# A minibinder for a Curtobacterium BON domain protein

The target is a BON domain-containing protein from Curtobacterium.

Target sequence: MHRPLLTAHTVDTVTERWFTSAALDATGLIASLRIDEERIVLSGDTGCHAERTLALEIAEEVAGSGAVRNEITIRPLRVGADDTDGTVTARAAAALDALPGGDAITVTVLDHVATLHGVVPDVATRVASHAAVARTEGVHFVDNRVTVDDRPAL

Starting binder: SYRSREAERITPNQRKVFMRILEKIEKETKSKELKEMARFVMSELEDDGADDLLVKYRFKSVVRESQAQ

Predicted complex (target, then binder):
């Protein structure tokens, strides 16, 4: 039976894979090495069980079976007056209205997933829009479908 | 939604990984704008006064843009 050695590189690889995964919002996740137990510990939170499972699967692919302790928690789902899809959509739209160029972007939030559409003149605007919506209260994941058209106006 | 205080910060490990990813994006992309944004986020990672949670989200946006190219 082969078991990979756990090093700081192992933690780096898990971290990199999490933050480059399109299906996972890794903002709340931490991977750390617990040398005394020879395990990678996964901590922090995700918005749903599917994300927690994906984060674990990625870590096991990297570190090997049996080398991972999963301490990830699920953020509580709350249904309150302020957290309906309509309320979260309005908050996210307001965040975009505050950005230069944000009027070119449409946002819709469904079940805490914000989807962004539009065409913007530069990458900086697309990146700023993603960040503004991602930190909006009630948004747990951003599916950014904004495209960049940087052709000069003639 | 509620996040732990630990998740609101960039850990030393994350900082190292984010820097390495951004350096690769900066060197490999043909987009002048993406180069500039990668450099901006790299400067934020070294700025003690930066809002770490916002930096994390900007980092994720840069990565997503690089993958779309």
């Amino acid at each position: 039976m082969h078991r990979p050695l756990l090093t700081a590189h192992t933690v780096d690889t898990v971290t990199e894979r999490w933050f480059t995964s399109a299906a996972l919002d890794a903002t709340g996740l931490i991977a750390s090495l617990r040398i005394d137990e020879e395990r990678i510990v996964l901590s922090g939170d995700t918005g749903c069980h599917a994300e927690r499972t994906l984060a674990l699967e990625i870590a096991e692919e990297v570190a090997g079976s049996g080398a991972v302790r999963n301490e990830i928690t699920i953020r509580p789902l709350r249904v309150g007056a302020d957290d309906t899809d309509g309320t979260v959509t309005a908050r996210a739209a307001a965040a975009l209205d505050a950005l230069p160029g944000g009027d070119a972007i449409t946002v819709t939030v469904l079940d805490h997933v914000a989807t962004l559409h539009g065409v913007v003149p530069d990458v900086a605007t697309r990146v700023a829009s993603h960040a503004a919506v991602a930190r909006t209260e009630g948004v747990h994941f951003v599916d950014n479908r904004v495209t960049v058209d940087d052709r000069p106006a003639l | 939604s509620y996040r732990s205080r630990e998740a609101e910060r960039i850990t030393p490990n994350q900082r190292k990984v984010f820097m390495r990813i951004l350096e690769k994006i900066e060197k490999e992309t043909k987009s002048k704008e993406l180069k500039e944004m990668a450099r901006f986020v790299m400067s934020e990672l070294e700025d003690d006064g930066a809002d770490d949670l916002l930096v994390k989200y900007r980092f994720k946006s840069v990565v997503r843009e690089s993958q779309a190219q």

Every structure and outcome here comes from a prediction model, and no binding was measured.

## Helix 1 and its neighbors

The first variant of the binder is R3W/R20H/M37L. R3, in the N-terminal loop, forms a salt bridge with target D25 but lies near the like-charged target R75. R20 in helix 1 grazes target D12, and M37 in helix 2 rests on target A124 and V127. Predicted affinity is much lower. The model cannot place this binder reliably, so no swap can be singled out.

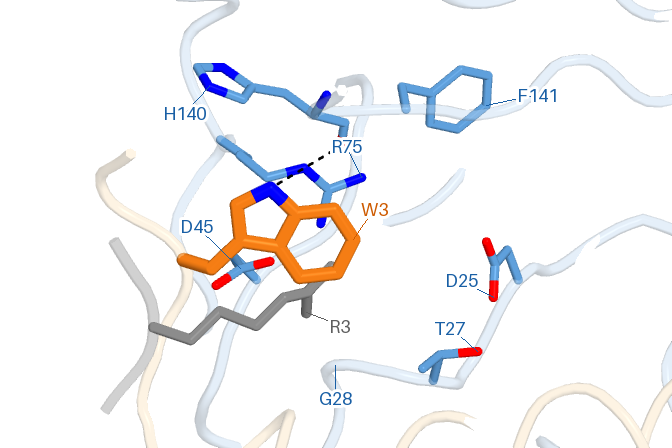
R3W near target D25, T27 and R75, with the old side chain gray, the new one orange and target residues blue. The close-ups each come from a single predicted structure, whose polar contacts are dashed; a bond that most other predictions lack is treated as absent in the text.

R58I changes a helix 3 arginine that only brushes target V127 and A131. The predicted effect is neutral. I58 settles against V127, but the position seems not to depend on its charge. The starting design remains the parent.

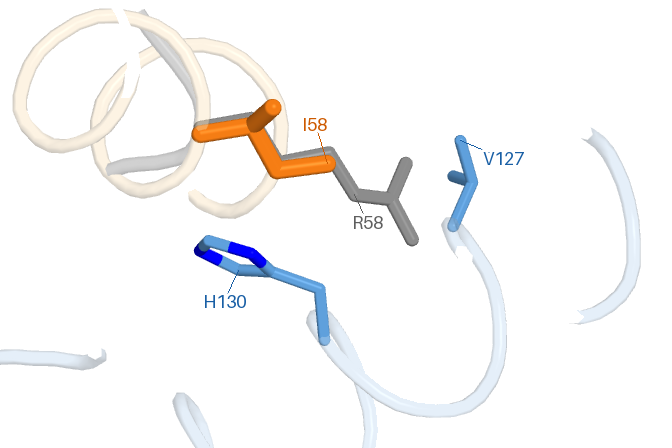
R58I beside target V127 and H130, with the parent laid onto the variant's pose.

In I21L/F40Y, the helix 1 isoleucine lies against target E16, while F40 in helix 2 has no stable partner on the target. The pair outperforms in silico and becomes the parent. L21 reaches target T20 as well as E16, perhaps because leucine branches farther from the backbone. Y40 makes no lasting contact, though it may still share the credit.

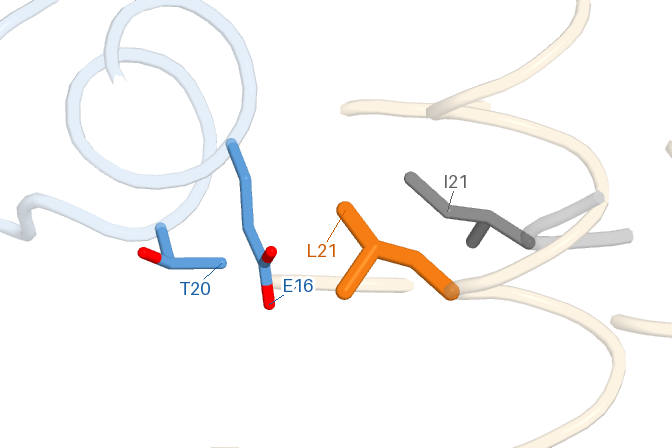
I21L with target E16 and T20.

Next comes A7S/R20F/S61A. Loop residue A7 sits on target G28, R20 now pairs with target E16, and S61 in helix 3 hydrogen-bonds to target H130. The combination is predicted to diminish binding sharply, and no dependable pose emerges. Losing the salt bridge and the hydrogen bond together is a plausible cause.

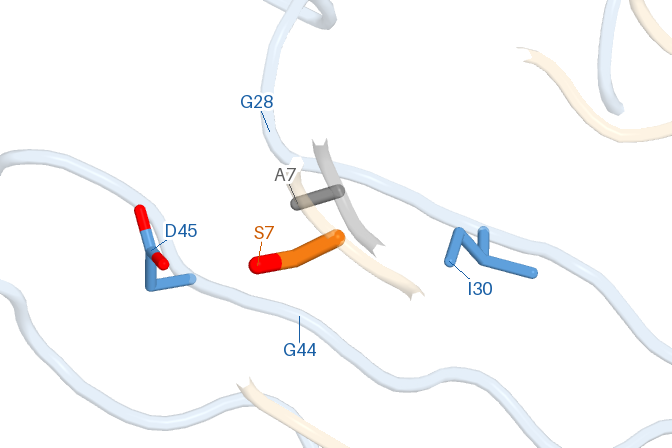
A7S among target G28, I30, G44 and D45.

## Helix 3 and the helix 1 contacts

N13S/S61Y revisits the serine at target H130 and shortens an asparagine in helix 1 that touches target V11 and hydrogen-bonds to target D12 and T15. This variant underperforms badly in silico. S13 keeps only the bond to D12, Y61 lies on target V123, and binder E65 loses its salt bridge to target R126. Serine may be too short to bridge D12 and T15, but either swap could be responsible.

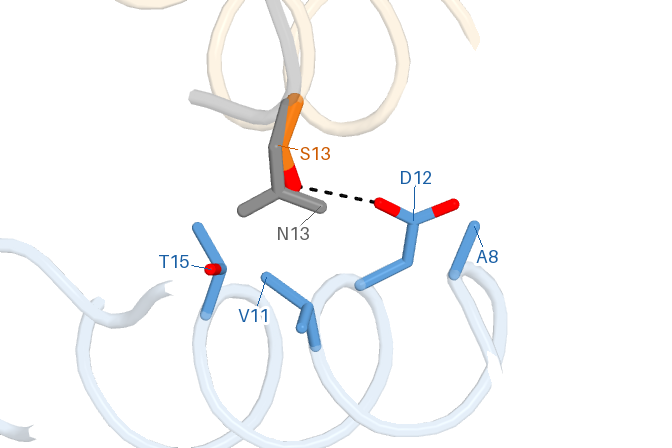
N13S with target A8, V11, D12 and T15.

R20I/R64M/E65K replaces three charged residues. R20 pairs with target E16, R64 in helix 3 skims target F141 to D143, and E65 pairs with target R126. Predicted affinity is far lower. M64 finds target T20 and A22, but I20 and K65 hold nothing steadily. The lost salt bridges probably matter, and lysine is a poor match for a nearby arginine.

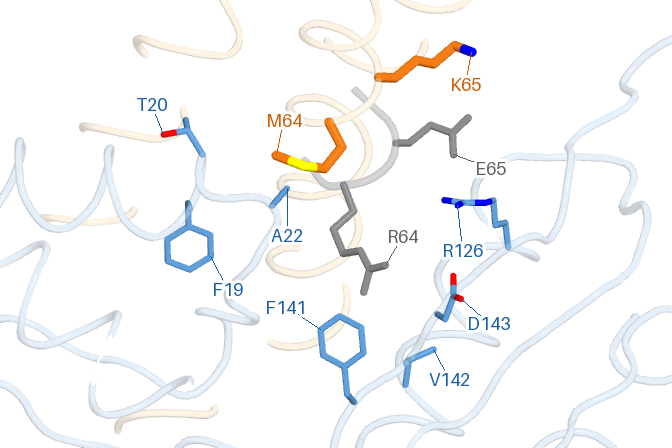
R64M and E65K with target residues including T20, A22, R126 and D143.

F18Y/S61Q adds a hydroxyl to the helix 1 ring that lies against target F19, and lengthens the serine at target H130. The predicted effect is strongly negative, with the binder's placement left uncertain. A hydroxyl may be costly in a greasy ring contact, although the glutamine could equally be at fault.

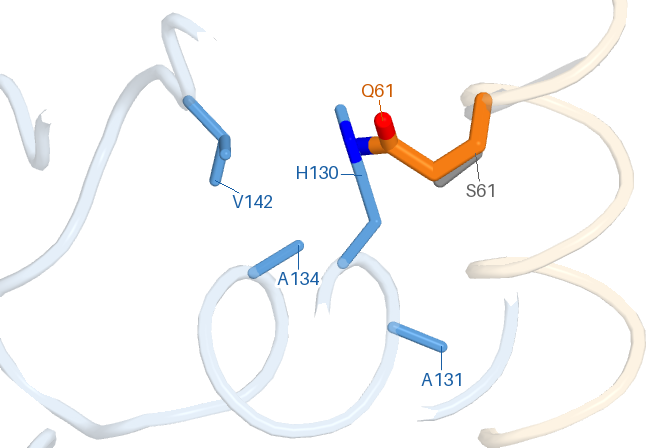
S61Q laid onto the parent's pose, near target H130, A131, A134 and V142.

N13S/L21I/Y57I alters the asparagine at target D12 and T15, the leucine on target E16 and T20, and a helix 3 tyrosine covering target T27, A131 and A134. It underperforms in silico. S13 again misses T15, I21 gives up T20, and I57 has no steady partner. The loss may reflect a thinner interface at all three sites.

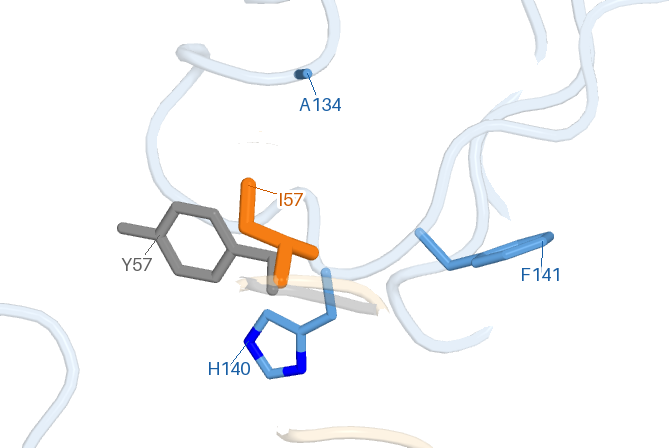
Y57I near target A134, H140 and F141, with the parent laid onto the variant's pose.

## The N-terminal loop

R3Y/Y57I/R58A combines that same swap of the tyrosine on target T27, A131 and A134 with two arginine replacements. R3 now hydrogen-bonds to T27, still near target R75, and R58 leans on target V127. The set is predicted to boost binding, and all three swaps carry forward.

Y3 hydrogen-bonds to target D25 and covers T27, while binder S4 gains a bond to target D45. I57 now lies on target H130, A131 and A134, and A58 still touches V127. Tyrosine at position 3 plausibly relieves repulsion from R75 and takes over the T27 contact that Y57 supplied. That might explain why Y57I fares differently here, though no swap is isolated.

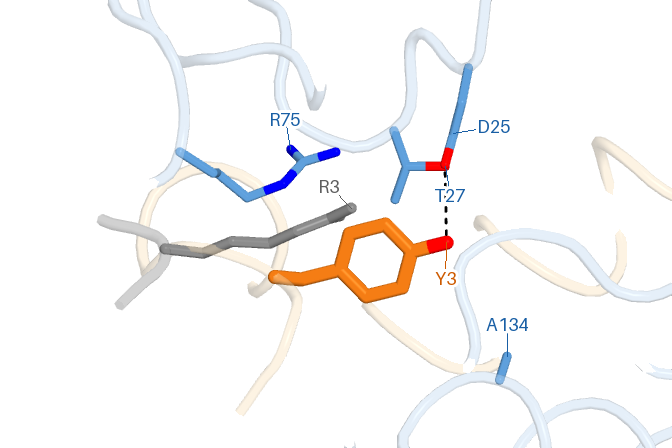
R3Y near target D25, T27, R75 and A134, with the parent laid onto the variant's pose.

Y3K/E6D changes the new tyrosine at target D25 and T27, along with a glutamate that rests on target I30 and G44, close to the acidic target D45. Predicted affinity is lower. K3 merely grazes D45, D6 scarcely reaches I30, and binder Y2 and S4 lose their contacts with target R75 and D45. The loop seems to need the ring, the longer acid or both.

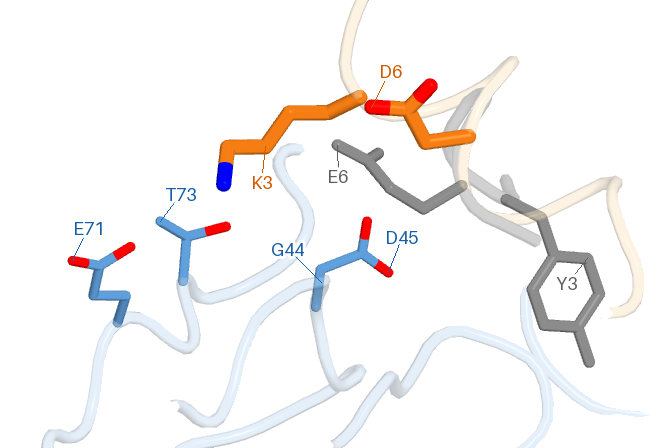
Y3K and E6D near target G44, D45, E71 and T73, with the parent laid onto the variant's pose.

In Y2Q/F18R/E33A, Y2 starts out hydrogen-bonded to target R75 and nestled against it and target H140. F18 lies on target F19, and E33 in helix 2 lightly touches the area around target R126 and V148. These swaps are predicted to diminish binding greatly. The binder shifts: Q2 only brushes target L77, R18 bonds to the target T27 backbone, A33 has no stable contact, and binder Y3 and S4 let go. Removing two aromatic anchors is a likely cause.

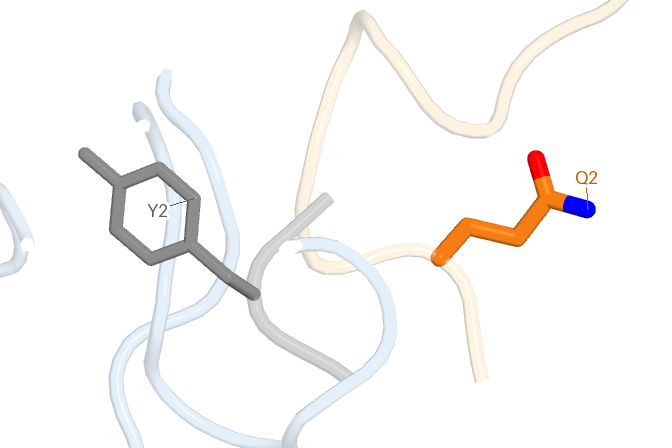
Y2Q with the parent laid onto the variant's pose and no target residues drawn.

## Contacts along the three helices

Q14F/Y40Q/E65K changes one residue per helix. Q14 hydrogen-bonds to the target L29 backbone, Y40 now covers target V123, A124 and V127, and E65 has only slight contact with target R126. The predicted effect is large and negative, and the model finds no convincing pose. Phenylalanine cannot replace the hydrogen bond, and glutamine offers less greasy surface than tyrosine, so both may contribute.

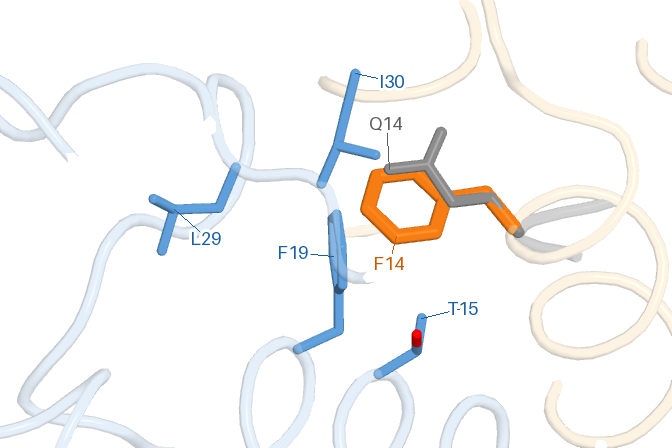
Q14F laid onto the parent's pose, near target T15, F19, L29 and I30.

S61Y returns alone, at a serine that now hardly touches target H130. Predicted affinity is higher, and this variant becomes the parent. The ring lies against target V127, H130 and N144, and the tyrosine hydrogen-bonds to target R126 and N144. Binder M37 also regains V127. Tyrosine appears to fill space that serine left open. Its poor earlier showing may reflect the accompanying N13S or the different parent.

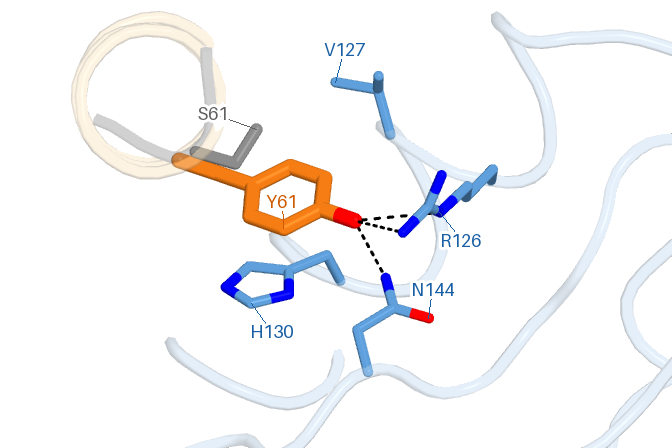
S61Y with target R126, V127, H130 and N144.

D47N/V55T/Q67L alters a loop residue and a helix 3 residue with no steady target contact, plus a glutamine that bonds to the target T20 backbone. In silico it performs about as well as the parent, which stays. N47 and T55 remain unengaged, while L67 rests on T20, possibly making up for the lost bond.

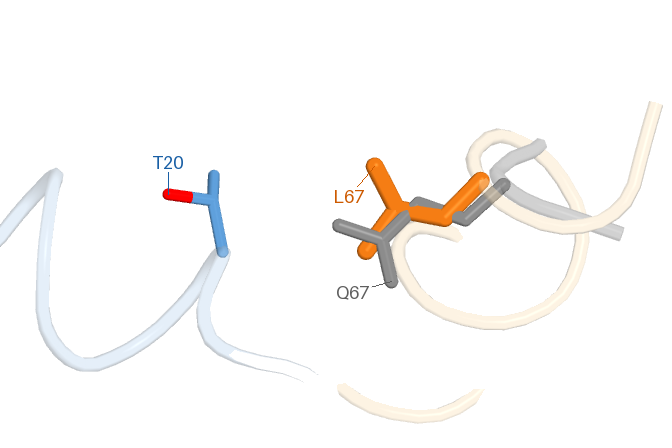
Q67L beside target T20.

Q14N/Y40F shortens the glutamine bonded to the target L29 backbone and removes the hydroxyl from the ring on target A124 and V127. Predicted affinity is much lower. F40 keeps those contacts, but N14 only skims L29 and target T15. Binder N13 and Y61 also lose their bonds to T15 and target N144. The amide's shorter reach is the likelier culprit, though Y40F is not cleared.

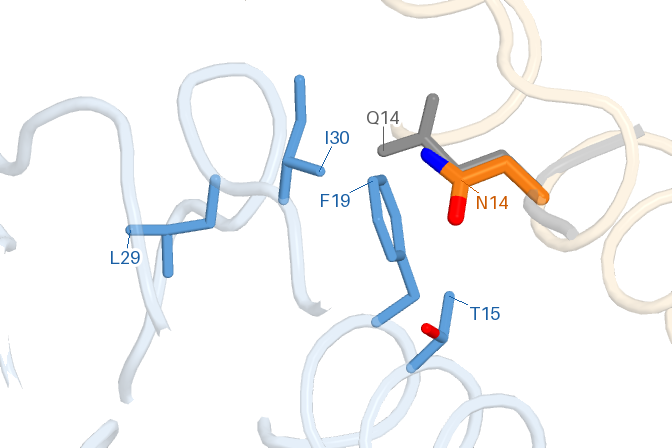
Q14N with target T15, F19, L29 and I30.

L21I/M37L/K56R makes three conservative swaps. L21 sits on target E16 and T20, M37 on target V123 and V127, and K56 in helix 3 bonds to the target T27 backbone. The variant underperforms by a wide margin in silico. I21 keeps both partners, but L37 loses V127 and R56 loses the hydrogen bond. The pose shifts and binder Y3 and S4 detach, suggesting that shape matters even when chemistry is similar.

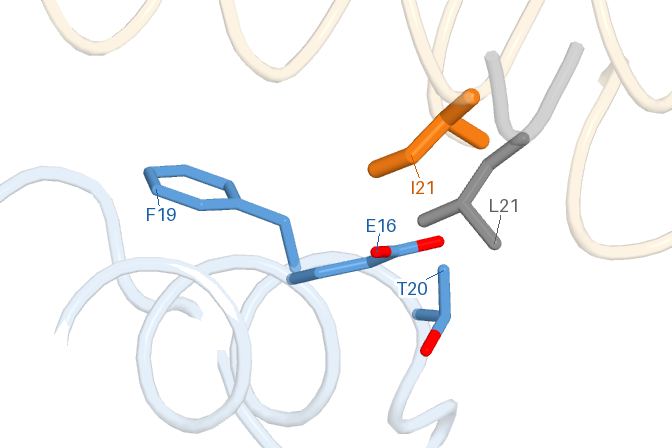
L21I with target E16, F19 and T20.

## The whole interface

The best design carries R3Y/I21L/F40Y/Y57I/R58A/S61Y. It far outperforms the start in silico, with a confidently modelled interface.

Final binder: SYYSREAERITPNQRKVFMRLLEKIEKETKSKELKEMARYVMSELEDDGADDLLVKIAFKYVVRESQAQ

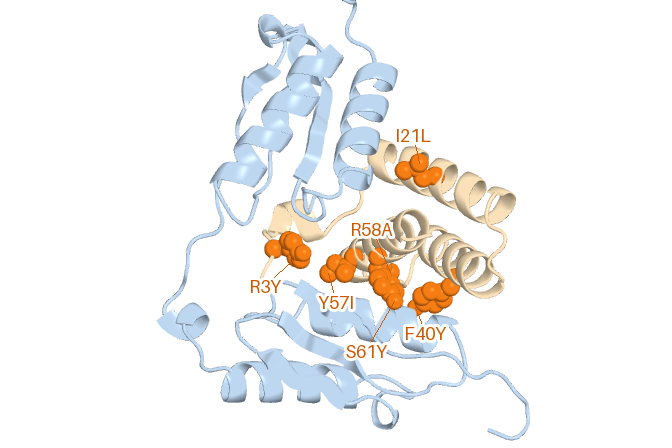
The final complex, with the target pale blue, the binder pale orange and side chains that differ from the start as orange spheres.

The predictions favor tyrosines at binder positions 2 and 3, against target R75, H140, D25 and T27, with S4 bonding to target D45. In helix 1 they favor amides long enough to reach their partners: N13 for target D12 and T15, and Q14 for the target L29 backbone. Binder F18 and L21 supply hydrophobic contact with target F19 and T20.

The target helix from V123 to R135 appears to suit binder M37, Y40 and I57, with tyrosine at 61 adding both a ring and hydrogen bonds. Lysines at binder 56 and 60 serve target T27 and D25. Positions 47, 55, 58 and 67 look tolerant.

The predictions argue against positive charge at position 3, shorter side chains at 13 and 14, and replacing the ring at 18 or the arginine at 20. Those warnings come from combined swaps, and only the benefit of Y61 was isolated.